# Editing a helical minibinder against Mini-ribonuclease 3

A proline sits near the end of a helix on Mini-ribonuclease 3, its ring exposed beside leucines and a valine, with glutamines and glutamates around the rim. A 67-residue minibinder is modelled with two helices lying across this site.

Target sequence: MNESEKIDPRELSPLALAFVGDSVLELLVRQRLVEHHRLSAGKLNAEKVKYVSAKAQFREEQLLEPLFTEDELAVFKRGRNASKASVAKHASPEEYRASTGFECLLGWLYLNGQLERVHQLFEVLWQQFDPDQK

Starting binder sequence: SLSGLSSKEVRKIAQKLLKLAVKIEKSPVSKKDEKIKKKIAKIIYKLIFPLINLYYKVKEKEEKANQ

In silico complex, binder last:
Amino acid sequence: MNESEKIDPRELSPLALAFVGDSVLELLVRQRLVEHHRLSAGKLNAEKVKYVSAKAQFREEQLLEPLFTEDELAVFKRGRNASKASVAKHASPEEYRASTGFECLLGWLYLNGQLERVHQLFEVLWQQFDPDQK
Amino acid sequence: SLSGLSSKEVRKIAQKLLKLAVKIEKSPVSKKDEKIKKKIAKIIYKLIFPLINLYYKVKEKEEKANQ
């Protein structure tokens, strides 16, 4: 197998990293919801949205940001800065940019083989984040 | 009171607690000890949140003092 066929995660755009990180976060949330709740598919989806919306991710990123290493903070900022200022109907530009940065970091950690770190950060999120608080 | 700690020091304490909680979760224990292991780890995770709040309070005071 030729190693030159894979793009080094350091060379991927922040938005490509966020593309992956969106799925990483959603997968982990979905897994925890089904493992801990006996809910219909519709209710599982409603609960999932409370964790993965841009507004929720903004709060989650602020919760986790002090725990980021220097390198992780730099990756988060690259994703936040690369986000376009287009406004989502249900989130401010600040919230949307922060969510893109958070997904960028998760995508970067995942593609860099730092799965243990992804799980460490997710555990803090799962234990501390209140999805029903506005 | 934790007066005198910098925001950087509070942040380091929170990071150390996260490492400790993960280490406890990964420790092999007997089936009868699994409940207490999970309880201890959960308590440590819950301490991280107040430290994050303290971090932001101290950081805000540091930024005000520099202006």

Every structure and outcome here comes from computational prediction, with nothing measured. The proline is target P66, and the starting binder serves as the current lead until another design displaces it.

## Y56H

Is Y56H deleterious to predicted binding? Yes, it is. On the binder's second helix, Y56 hydrogen-bonds to the backbone of target Q62 and rests against P66. Histidine keeps the bond but loses the proline contact, which probably explains the decline.

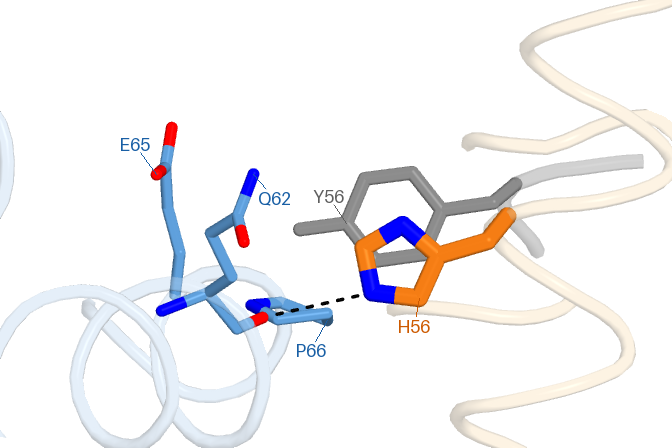
Y56H beside target Q62, E65 and P66, with the old side chain gray, the new one orange and target residues blue. Here and below, any dashes link polar atoms that lie close in one sampled model; only those that persist from model to model count as bonds in the text.

## V22T

Would V22T be preferred over the current lead? No; neither is predicted to bind better. V22, on the first helix, lies against target Q120, and the similarly sized threonine hydrogen-bonds to it instead. The trade appears even, and valine stays.

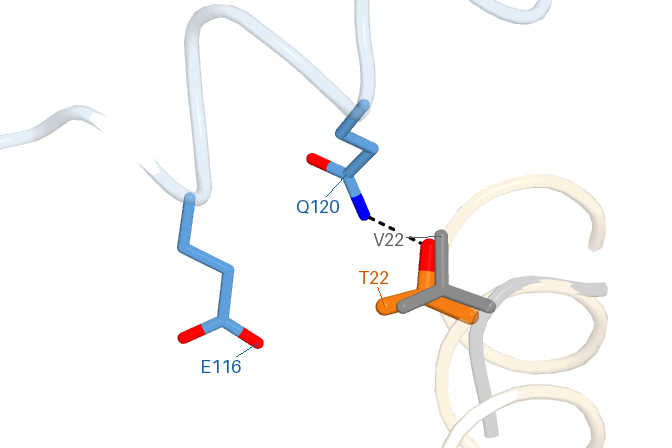
V22T beside target E116 and Q120.

## K42G+I48Y

Good or bad for binding: K42G+I48Y? Bad, by prediction. On the second helix, glycine removes K42's faint contact with target Q127. Tyrosine keeps I48's contacts with target L67 and V124 and also reaches L63, bonding to its backbone. However, binder F49 loses target L63 and Q128, and binder Y56 loses P66. The larger ring may displace its neighbours, though neither edit is tested alone.

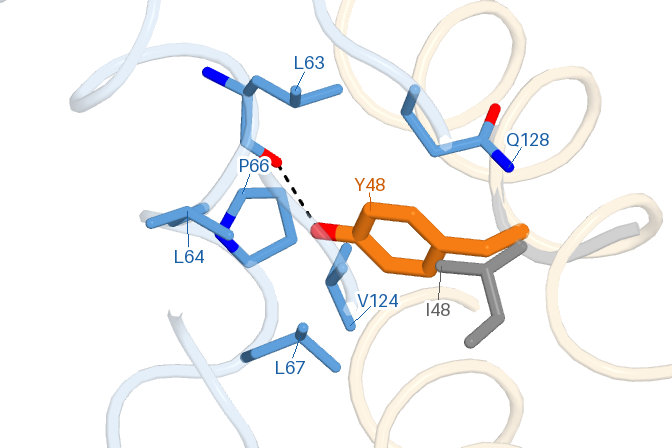
I48Y among target L63, L67 and V124.

## K26L+F49L

Is K26L+F49L deleterious? Yes, the predicted loss is large. Leucine at first-helix position 26 gives up a salt bridge to target E116 and only grazes it. Leucine at second-helix position 49 keeps target Q128 but loses L63. Either loss could matter.

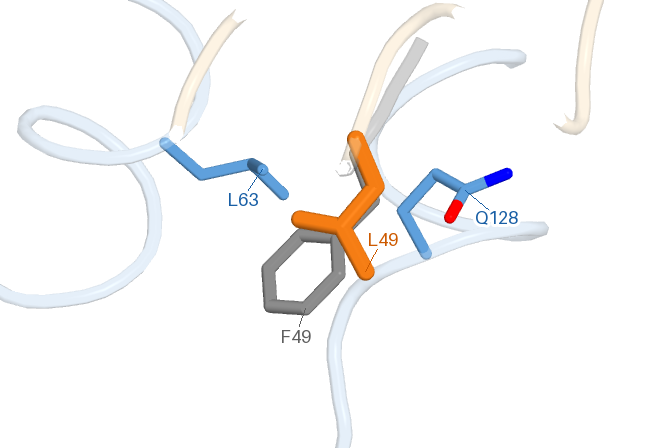
F49L beside target L63 and Q128.

## I13L+K23R

Would I13L+K23R engage the target better than the current lead? No; their computed binding is about the same. These first-helix positions make no lasting target contact before or after, so conservative edits plausibly change little. Neither is kept.

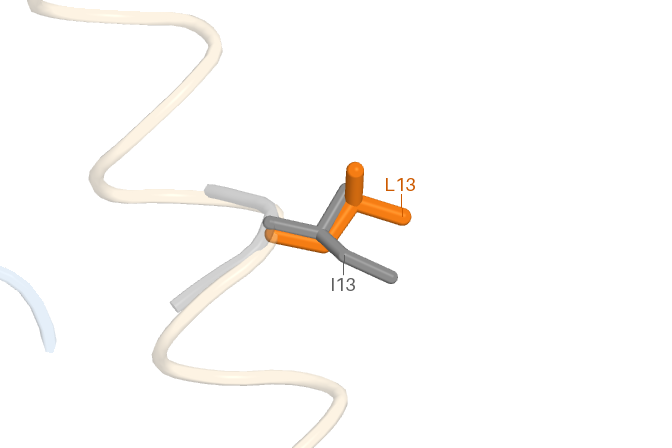
I13L, with no target residue near enough to draw.

## F49E

Is F49E good or bad for binding? Good, as modelled, and this design becomes the current lead. Glutamate lies against target L63 and Q128, just as phenylalanine does. Its methylene groups may supply enough packing while its charged tip better suits a polar rim, but the contacts alone do not explain the gain.

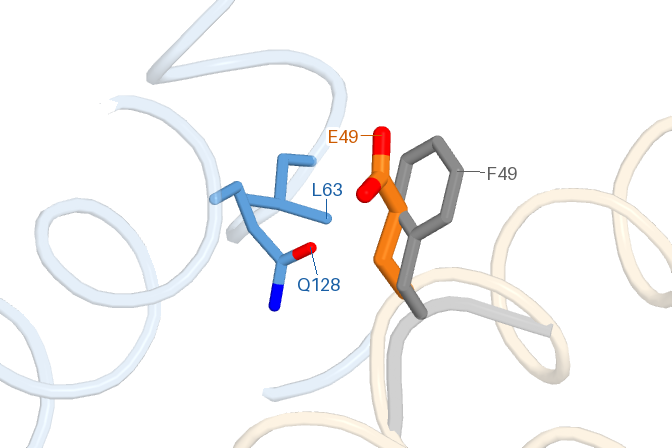
F49E beside target L63 and Q128.

## R11F

Does R11F harm predicted binding? Yes, severely. In the current lead, R11 on the first helix leans on target P66. With phenylalanine, the binder cannot be placed reliably, so its new contacts are unknown. A rigid ring may be a poor substitute for a flexible chain with a polar end.

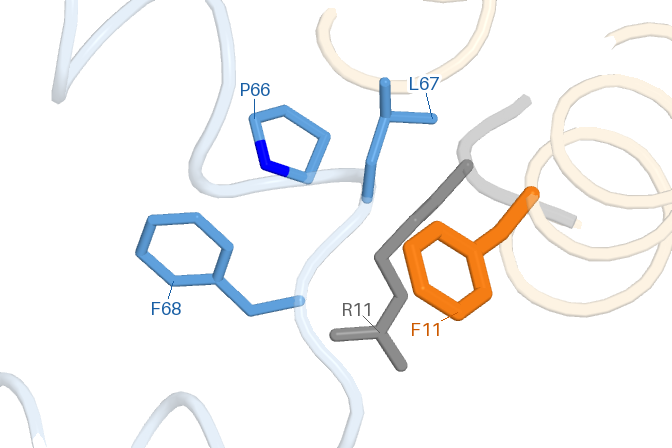
R11F near target P66, L67 and F68.

## K42R

Would K42R be preferred over the current lead? No; the two are expected to bind about equally. Lysine rests against target Q127, while arginine brushes Q127 and D130. Both are long and positive, which may make them interchangeable here. Lysine stays.

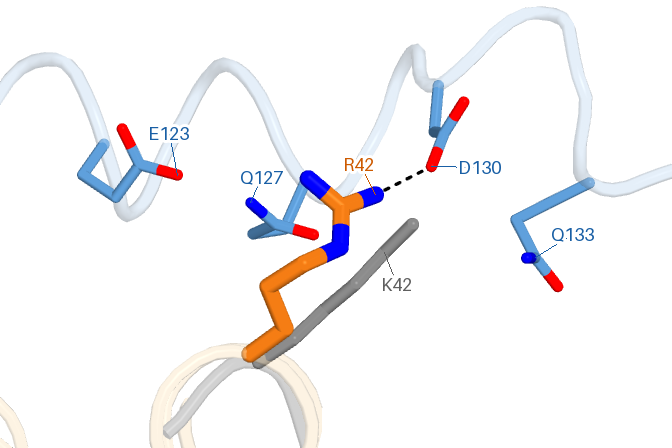
K42R near target Q127 and D130.

## Y45S+E49A

Good or bad: Y45S+E49A? Bad for modelled binding. On the second helix, Y45 spreads across target E123, V124 and Q127, and serine holds none of them. Alanine at 49 retains target Q128 but loses L63. Although binder K26 gains packing against target E116, the shorter side chains probably surrender too much surface, in unknown shares.

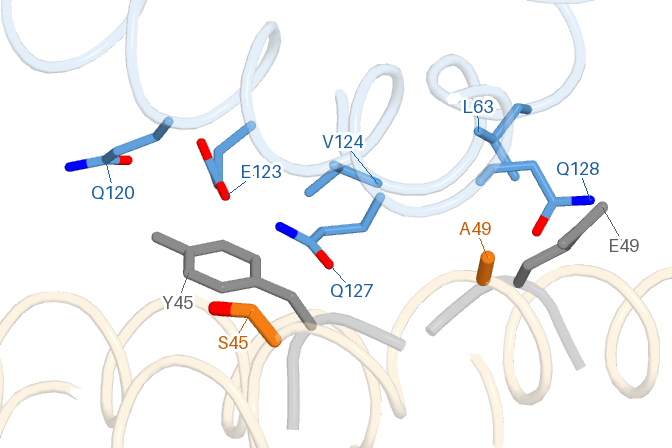
Y45S+E49A opposite target L63, E123, V124, Q127 and Q128.

## E49F+Y56N

Is E49F+Y56N deleterious? Yes, predicted binding is far worse. In the current lead, E49 contacts target L63 and Q128, while Y56 contacts target Q62 and P66. The edited binder has no dependable placement. Because E49F restores the starting residue, this design differs from the start only by Y56N, suggesting that asparagine cannot stand in for the ring.

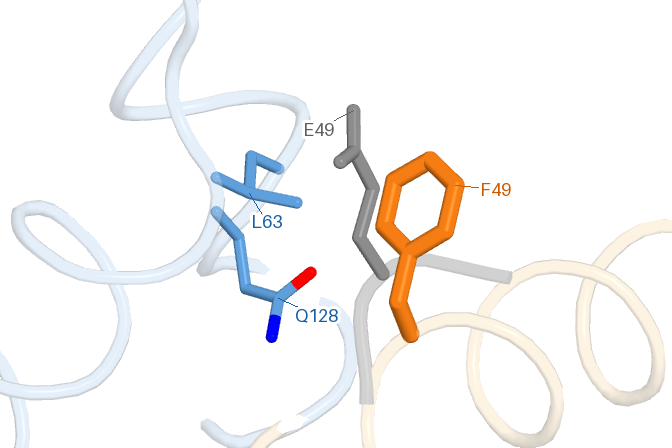
E49F beside target L63 and Q128.

## V22E+Y55I

Would V22E+Y55I be preferred? No, the current lead is predicted to bind far better. There, V22 meets target Q120, and second-helix Y55 lies on target P66. After the edits, the binder's position is uncertain. Adding charge near target glutamates or removing a ring from the proline could each be responsible.

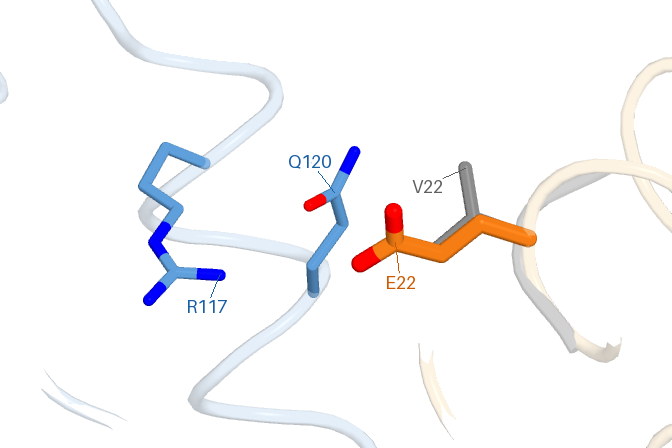
V22E near target R117 and Q120, with the variant laid onto the earlier design's pose.

## K42H

Good or bad for binding: K42H? The prediction is bad. Histidine replaces lysine's packing against target Q127 with a hydrogen bond to it. The contacts do not settle why this is worse, but the reach and charge shared by lysine and arginine may be worth more than the bond.

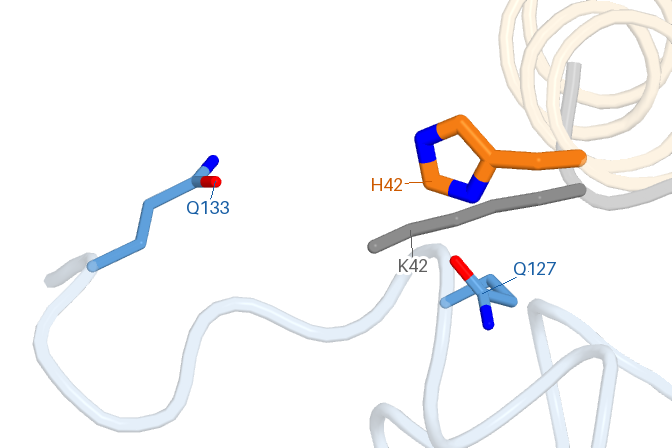
K42H near target Q127 and Q133.

## I52S+L54T

Is I52S+L54T deleterious? No; it is predicted to be advantageous, and both second-helix edits enter the current lead. I52 sits against target L63, P66 and L67. Serine gives up L67 but keeps the others and hydrogen-bonds to the backbone of target Q62 and L63. Position 54 has no stable target contact in either form.

Elsewhere, binder Q15 gains a bond to the backbone of target F68, binder L18 meets target L67, and binder Y56 leaves P66 and bonds to target E65. A smaller residue at 52 may let the helices settle differently, although a contribution from L54T cannot be excluded.

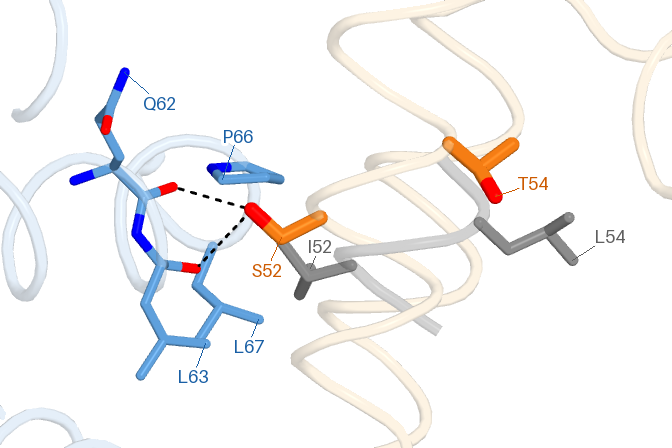
I52S+L54T with target Q62, L63, P66 and L67.

## Y56H alongside S52

Would Y56H now be preferred over the current lead? Yes, it is computed to bind better and is carried forward. Histidine preserves tyrosine's packing and backbone bond at target Q62, and lies against E65 instead of hydrogen-bonding to it. Binder Y55 also gains contact with E65.

In the starting binder, this edit costs a contact with P66. Here tyrosine has already left the proline, which may be why the same edit has the opposite outcome.

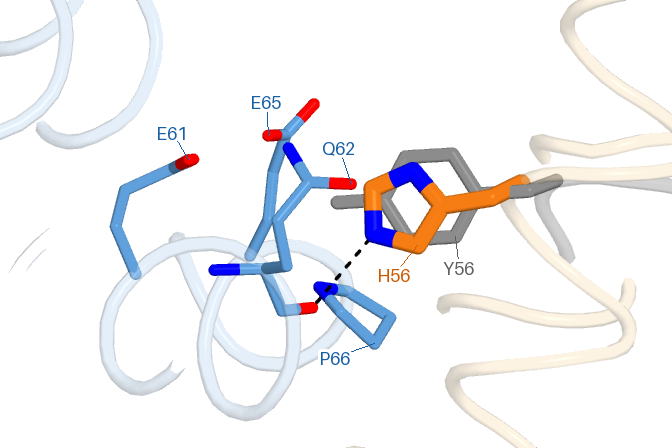
Y56H beside target E61, Q62, E65 and P66.

## K46D+P50I

Is K46D+P50I good or bad? Good for predicted binding, so both edits join the current lead. K46 only skims target Q128, whereas aspartate hydrogen-bonds to it. Position 50 makes no persistent target contact either way, but replacing proline may regularize the second helix.

Binder K42 gains bonds to target Q128 and the backbone of Q127, and binder Y45 extends onto Q128, while binder I48 loses target V124. Either edit could drive this rearrangement.

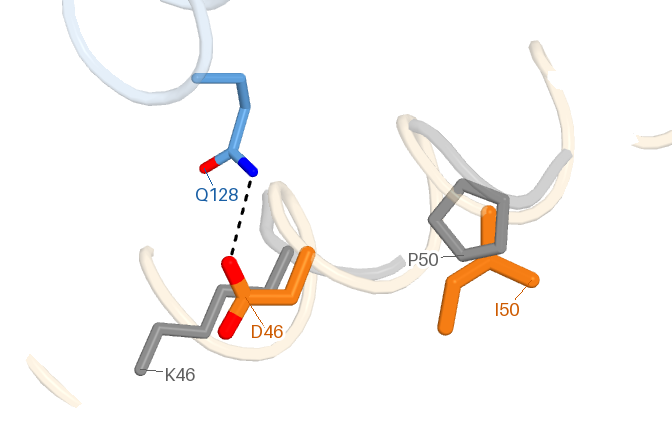
K46D+P50I with target Q128.

## S52F

Is S52F deleterious to modelled binding? Yes, greatly. Serine nestles against target L63 and P66 and bonds to the backbone of Q62 and L63. With phenylalanine, no trustworthy arrangement emerges. The ring has no hydroxyl for those bonds and is probably too bulky for a space that accepts isoleucine or serine.

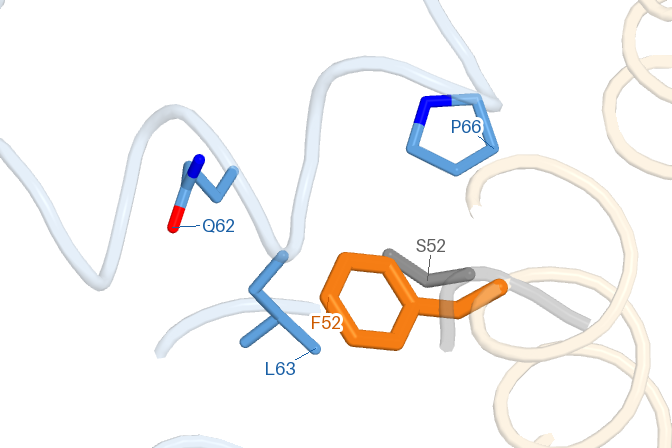
S52F beside target Q62, L63 and P66.

## F49E+I52S+L54T+Y56H+K46D+P50I

The best design overall carries these edits. Its interface is modelled with confidence, and its predicted binding is far better than the starting binder's.

Final binder sequence: SLSGLSSKEVRKIAQKLLKLAVKIEKSPVSKKDEKIKKKIAKIIYDLIEILSNTYHKVKEKEEKANQ

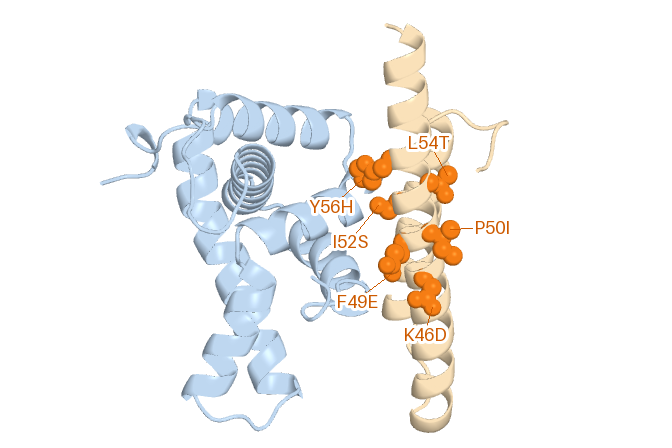
The whole final complex, with the target pale blue, the binder pale orange and side chains that differ from the start as orange spheres.

What does this target want from a binder? Around target P66, the predictions favor a small hydrogen-bonding residue at binder position 52, histidine at 56 once that serine is present, and retention of R11 and Y55. In the final model, binder R11 and Q15 bond to the target backbone, while binder L18 and I48 give target L67 nonpolar cover.

Along the target's other helix, they favor a broad ring at binder position 45, lysine or arginine at 42, and acidic side chains at 46 and 49 that bond to target Q128. Binder R11, K26 and K59 pair with target E70, E116 and E65, respectively, and binder position 22 accepts valine or threonine. Several of these preferences rest only on paired edits or modelled contacts.

The predictions disfavor phenylalanine at 11 or 52, histidine at 42 and asparagine at 56. Less certainly, they argue against enlarging 48, trimming 45 and 49, or removing the charge at 26.